# Side-chain swaps in a nanobody against a DUF1963 domain-containing protein

The surface this nanobody covers on the DUF1963 domain-containing protein is built mostly from helices and loops. The helical part displays several glutamates and a tryptophan, while the loops mix aromatic and charged side chains.

Target sequence: MGASGWEYFVPYQDDLGAALAALRQKVFEAQDYYWDEDEDEDDGDGLRPRPATIDGLWEDERVQEEGTHSILDMHRVLRPGEDPDYGTVQPVQPAEAHRLTGTDRPARAHVQLMEPLAERRWFGRCAVLHDAEGRPQEIWFWGFSGD

Starting nanobody: EVQLVESGGGLVQAGGSLRLFCAASGFSFSRSIMAWLRQAPGKRREWVADIFGEEFINYADSVKDRFTISRDNAKNTVSLQMNSLKPEDTAIYFCARVKFHPGYRYEDPDSSYDYWGQGTQVTVSS

Backbone model:
């Protein structure tokens, strides 16, 4: 049991950064993010229009303060040895996965064991999940949003 | 109206210390990332340190281990304790609120901060 903010499962590919970029675009196009639609806005028709681009989200003060409660808060996947920073996704390392799950090839069944690794807003995680034969099957992206 | 007002600058000899203060008003201070930047004569403004909440603190390599950023949310102030000052630290120091977006520190400072103080001069003599 752990608080979870957001999570996504996407098909595996070798380039985790490309996987993140594709996921961000998909989430943005589906409007699957927090956006405060205030019907009582003084200068509008009751609804605050969504931005035309992902970058446009960050012109909004509410988004700057609270984020999007989604993968859109993340901008890049860390390389091995890089320190986490605001908006980074840190991949689960094989040793870390082994310590938490008993295997360096975790699967969907192990998700709850790794979920607590996402402890803070703005700092996301990802893990390659494997099928029954130990082959990469999915990338799981997840993050914390309980502020 | 958002206001950021710096104080504490001055003239100090190399090896000395100064403490800068920034008084903030007009926004949700406790939820904001606050930063110190500096601009030396003839140079671009550069990031020095930032603080989000009380636990997420980052420093530029050039000041790490010499400078300490802190905040007091009850007083809406952010401070920069500067020790072991060098002539290279001579600059106008600015308090700024981060215009947060993923990757803000890797972009032009003029696009990453939405409110600035007027700055306080720090001069370190040899």
């Amino acid at each position: 049991m752990g608080a979870s903010g957001w999570e996504y499962f996407v098909p595996y590919q070798d380039d985790l950064g490309a996987a993140l970029a594709a996921l961000r675009q998909k989430v943005f196009e589906a409007q699957d993010y927090y956006w405060d639609e205030d019907e009582d806005e003084d200068d509008g028709d009751g609804l605050r229009p969504r931005p035309a681009t992902i970058d446009g989200l960050w012109e909004d003060e509410r988004v700057q303060e609270e984020g999007t409660h989604s993968i859109l808060d993340m901008h890049r996947v860390l390389r091995p040895g890089e320190d986490p920073d605001y908006g980074t996704v840190q991949p689960v390392q094989p040793a870390e996965a082994h310590r938490l799950t008993g295997t360096d090839r975790p699967a969907r069944a192990h998700v709850q064991l790794m979920e607590p690794l996402a402890e803070r807003r703005w700092f996301g995680r990802c893990a390659v999940l494997h099928d029954a034969e130990g082959r990469p099957q999915e990338i799981w992206f997840w993050g914390f949003s309980g502020d | 109206e958002v206001q950021l007002v710096e104080s504490g600058g001055g003239l100090v000899q190399a090896g000395g210390s100064l403490r800068l203060f920034c008084a903030a008003s007009g926004f949700s201070f406790s939820r904001s990332i606050m930063a110190w930047l500096r601009q030396a004569p003839g140079k671009r403004r550069e990031w020095v340190a930032d603080i989000f909440g009380e636990e997420f603190i980052n420093y530029a390599d050039s000041v790490k281990d010499r400078f300490t950023i802190s905040r007091d949310n009850a007083k809406n102030t952010v401070s920069l304790q500067m020790n072991s000052l060098k002539p290279e630290d001579t600059a106008i120091y600015f308090c700024a609120r981060v215009k947060f977006h993923p990757g803000y520190r890797y972009e032009d400072p003029d696009s990453s901060y939405d409110y600035w103080g007027q700055g306080t001069q720090v001069t370190v003599s040899s």

Residues are numbered sequentially along each chain, not by an antibody scheme. All structures and binding outcomes here are predictions, with no measurements behind them. Each variant is compared with the baseline, the best design so far.

## F100R

The nanobody's Phe100, in CDR3, sits against target Trp58, Gln64, Tyr86 and Trp122. With arginine in its place, predicted binding is reduced. The model finds no reliable placement for the nanobody, probably because a charged group suits this largely aromatic site poorly.

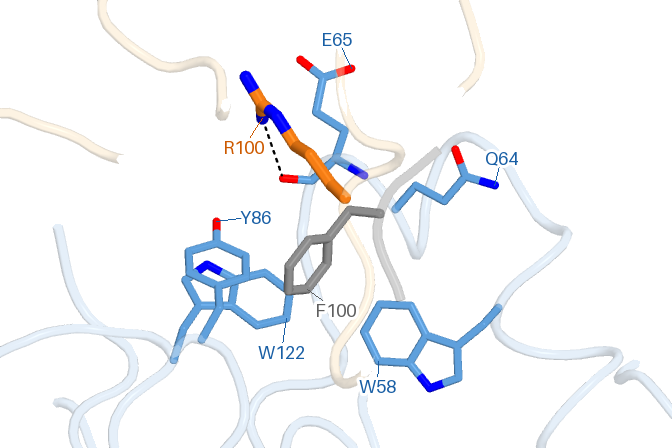
F100R beside target Trp58, Gln64, Tyr86 and Trp122, with the old side chain gray, the new one orange and target residues blue. The close-ups each come from a single predicted structure, whose polar contacts are dashed; some don't hold up in repeat predictions, and the text doesn't count them.

## F100L

Leucine replaces the same Phe100, whose ring lies among the target's aromatics. The predicted effect is positive, and this variant becomes the baseline. Leu100 still touches target Trp58, Tyr86 and Trp122 and makes a backbone hydrogen bond to Gln64. Elsewhere, binder Ser28 reaches target Glu65, and binder Tyr106 trades its hydrogen bond to target Asp85 for contact with Arg76. A smaller hydrophobic side chain may settle more comfortably here.

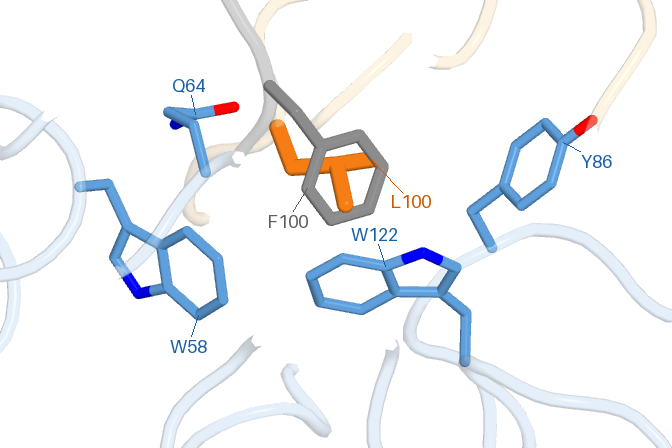
F100L with target Trp58, Gln64, Tyr86 and Trp122.

## H101N

His101 in CDR3, which only grazes target Trp58, becomes asparagine. Predicted binding is essentially unchanged, so the baseline keeps histidine. Asn101 just brushes target His75, and binder Phe56 and Leu100 lose some aromatic contacts. Neither side chain at position 101 seems to contribute much.

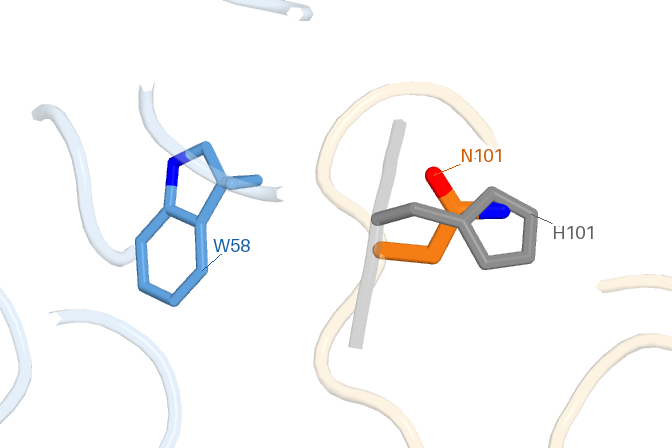
H101N next to target Trp58.

## F52W

In CDR2, Phe52 rests on target Tyr86, Arg121 and Trp122. Enlarging it to tryptophan is computed to be unfavorable. Trp52 keeps those partners and also reaches target Arg120 and Phe123, so the contacts alone do not explain the result. Touching more residues need not mean fitting better.

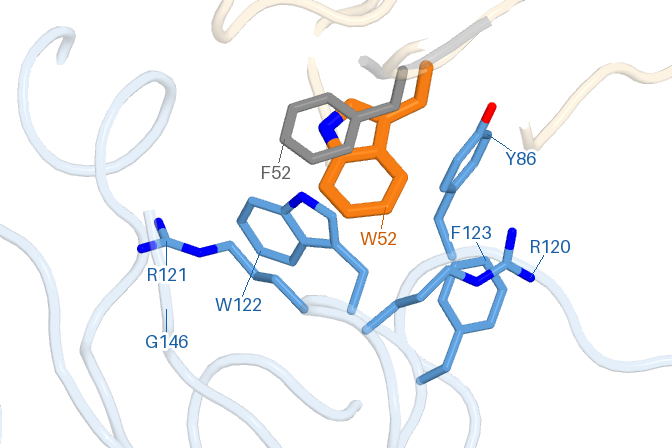
F52W among target Tyr86, Arg120, Arg121, Trp122 and Phe123.

## K99L

Lys99 in CDR3 forms a salt bridge with target Glu59. When leucine takes over, the modelled interaction gets weaker. Leu99 leans on target Gln64, and binder Ser28 and Arg31 lose packing against target Glu65 and Glu66, respectively. The new contact probably cannot repay the loss of a charge pair on this acidic surface.

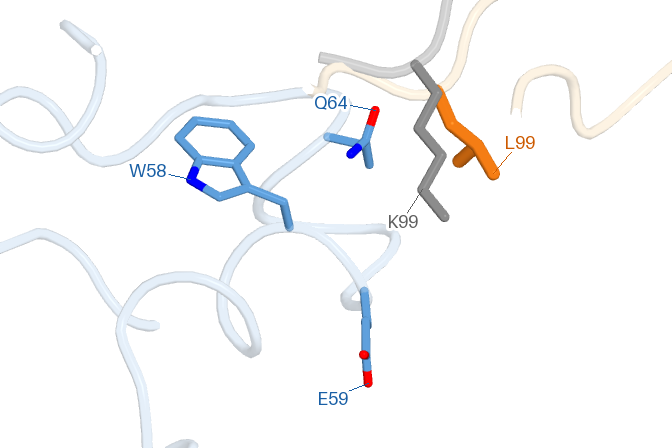
K99L with target Trp58, Glu59 and Gln64.

## F27H

Phe27 in CDR1 has only glancing contact with target Glu61. The histidine variant is less likely to bind, by the model. His27 lies against target Glu65 and hydrogen-bonds to it, but binder Arg31 now sits near the like-charged target Arg121. That repulsion, or poorer support for CDR1 without phenylalanine, may outweigh the new bond.

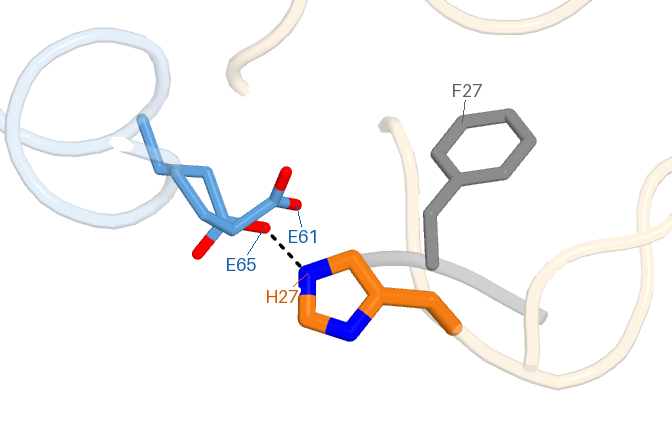
F27H near target Glu61 and Glu65.

## R31G

Arg31 in CDR1 lies against target Glu65 and Glu66, forming a salt bridge with the latter. Swapping it for glycine sharply reduces predicted binding, and no dependable bound arrangement emerges. Glycine offers neither charge nor side-chain packing, which likely removes an anchor and may also loosen the loop.

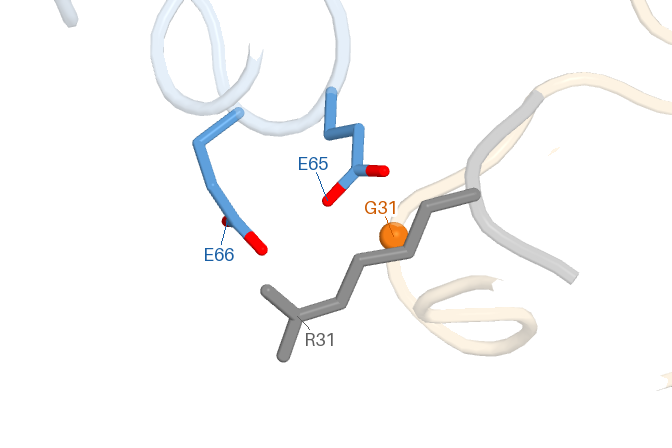
R31G beside target Glu65 and Glu66.

## L100A

Alanine replaces the binder's Leu100, which contacts target Trp58, Tyr86 and Trp122. The predicted effect is strongly negative. The model cannot place the nanobody with confidence, presumably because a methyl group leaves the aromatic site underfilled. Together with phenylalanine and arginine, this suggests a preference for a medium-sized hydrophobic side chain.

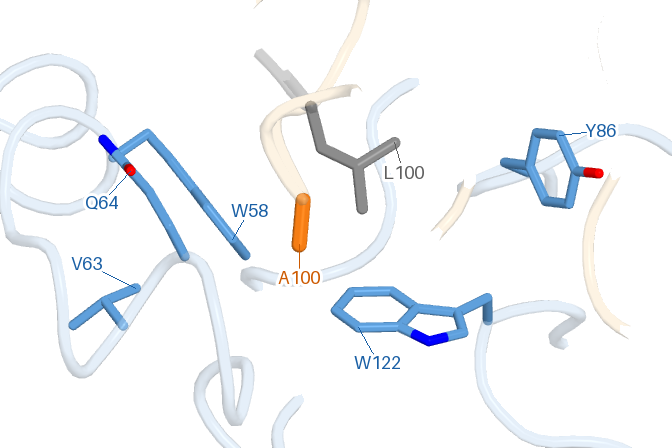
L100A with target Trp58, Val63, Gln64, Tyr86 and Trp122.

## Y104F

Tyr104 in CDR3 rests against target Tyr86, and phenylalanine removes only its hydroxyl. Predicted binding is improved, and Y104F joins F100L in the baseline. Phe104 has the same partner, so the contacts give no direct explanation. Perhaps the hydroxyl was losing access to water without gaining a hydrogen bond.

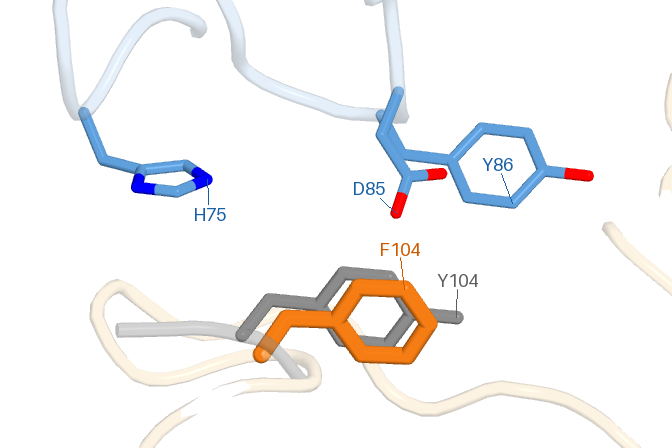
Y104F near target His75, Asp85 and Tyr86.

## R31K

In this baseline, binder Arg31 touches target Glu65 and Glu66 and lies close to target Arg121. Lysine leaves the modelled interaction about as strong as before, and arginine stays. Lys31 contacts Glu65 and forms a salt bridge with Glu66. Given the glycine result, a long, positive side chain seems to matter more than which one is used.

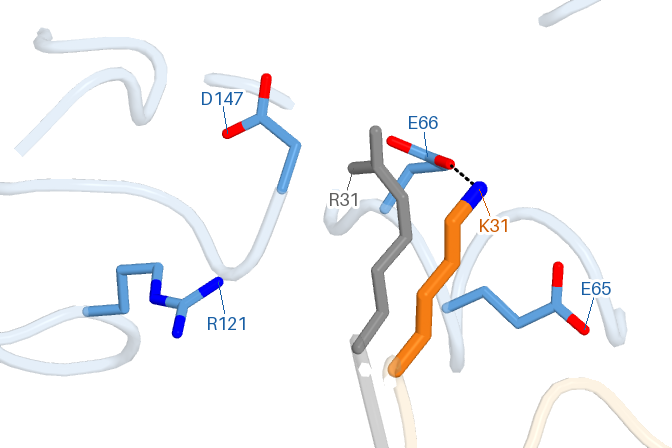
R31K with target Glu65, Glu66, Arg121 and Asp147.

## F104L

The binder's Phe104, lying on target Tyr86, becomes leucine. This swap is computed to be unfavorable. Leu104 holds no consistent target contact, and the nanobody shifts: its His101 meets target Trp58 and Asp73, while its Phe52 and Phe56 both leave Tyr86. An aromatic ring at 104 may help hold the binder's orientation.

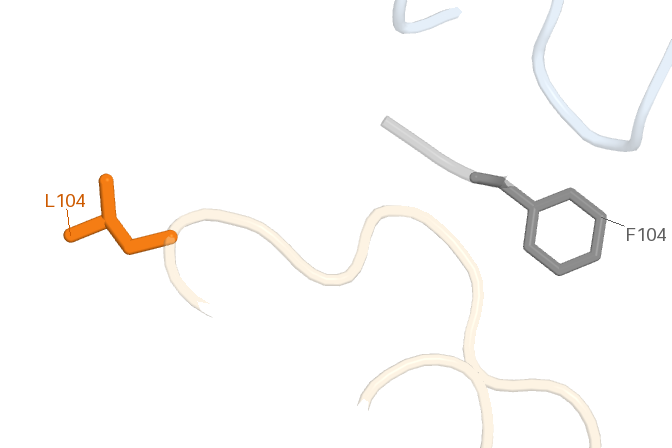
F104L with the old binder laid onto the new pose and no target residue close enough to draw.

## I51Y

Ile51 in CDR2 scarcely reaches target Tyr86. With tyrosine there, the modelled interaction gets much weaker. Tyr51 makes equally little contact, while binder Arg31 loses packing on target Glu66 and binder Phe56 loses target Tyr86. The effect is probably indirect, since this position usually faces into the nanobody, where extra bulk could displace the loops.

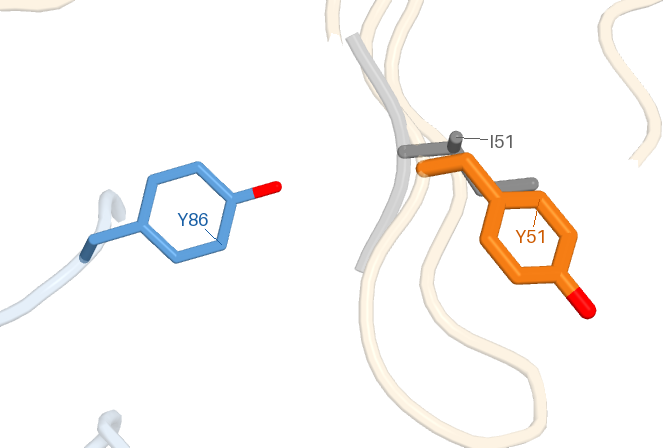
I51Y near target Tyr86.

## Y106R

Tyr106 in CDR3, which lies against target Arg76, is swapped for arginine. The variant is more likely to bind, by the model, and becomes the baseline. Arg106 forms a salt bridge with target Asp85, and binder His101 regains packing on target Trp58. Pairing opposite charges plausibly offers more here than the tyrosine contact does.

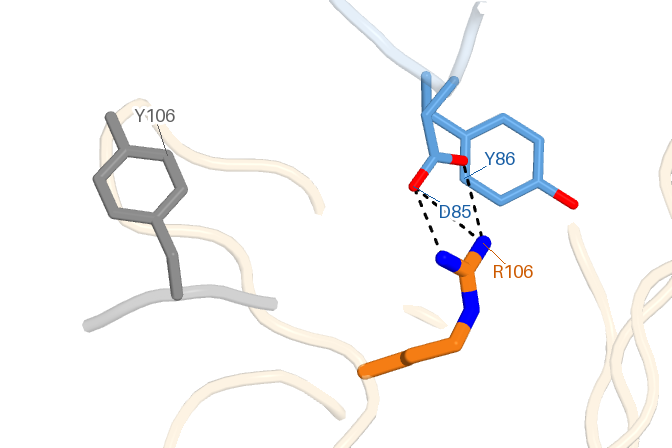
Y106R with target Asp85 and Tyr86, the old binder laid onto the new pose.

## F52P

The binder's Phe52 now spans target Tyr86 and Trp122. For proline at this position, the predicted effect is negative. Pro52 keeps Tyr86 but misses Trp122, and it may also constrain the CDR2 backbone. Since tryptophan also falls short, phenylalanine appears to have the most suitable size and shape of the three.

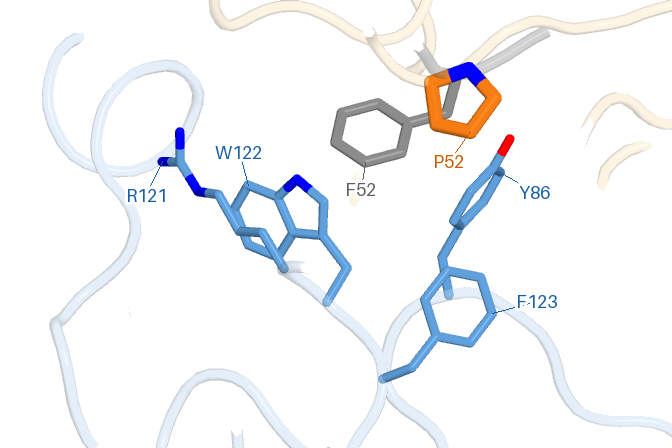
F52P among target Tyr86, Arg121, Trp122 and Phe123.

## I33T

Threonine replaces Ile33, a CDR1 residue in contact with target Tyr86. Predicted binding is greatly reduced. Thr33 still touches Tyr86, but binder Leu100 loses target Trp58. This modest change in contacts hardly explains so large an effect, though a smaller, polar side chain may unsettle the hydrophobic cluster.

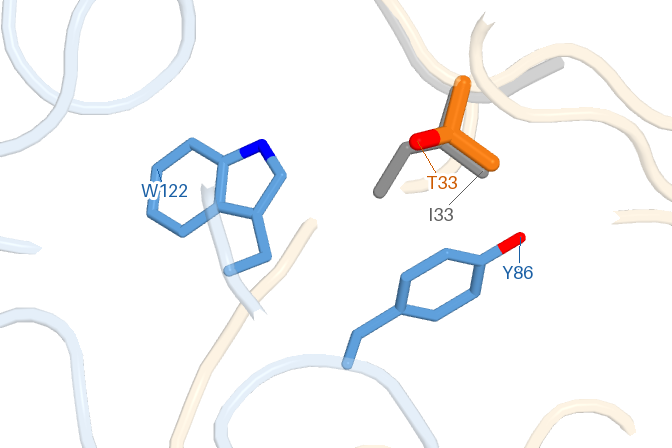
I33T beside target Tyr86 and Trp122.

## F100L+Y104F+Y106R

The best design overall carries these three CDR3 swaps. Its predicted binding is greatly improved over the start, and its interface is modelled with confidence.

Final sequence: EVQLVESGGGLVQAGGSLRLFCAASGFSFSRSIMAWLRQAPGKRREWVADIFGEEFINYADSVKDRFTISRDNAKNTVSLQMNSLKPEDTAIYFCARVKLHPGFRREDPDSSYDYWGQGTQVTVSS

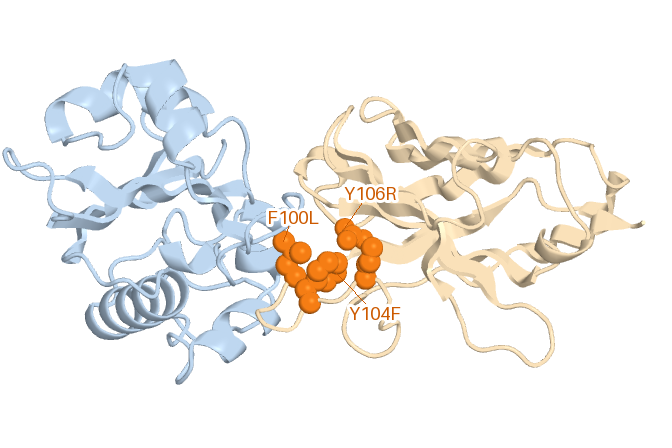
The whole final complex, with the target pale blue, the binder pale orange and the side chains of F100L+Y104F+Y106R as orange spheres.

## What this target wants from a binder

The predictions favor a closely fitted hydrophobic center over target Trp58, Tyr86 and Trp122. On the binder, that means leucine at 100, isoleucine at 33 and phenylalanine at 52 and 104, with the untested Phe56 also touching Tyr86.

Around that center, they favor positive side chains facing the target's acids: arginine or lysine at 31 for Glu66, lysine at 99 for Glu59, and arginine at 106 for Asp85. Binder Arg97, also untested, pairs with target Glu61.

The model disfavors a charged or very small residue at binder position 100, polarity at 33, tryptophan or proline at 52, loss of the ring at 104, and loss of charge at 31 or 99. It also favors keeping binder Phe27 and Ile51, even though they hardly touch the target.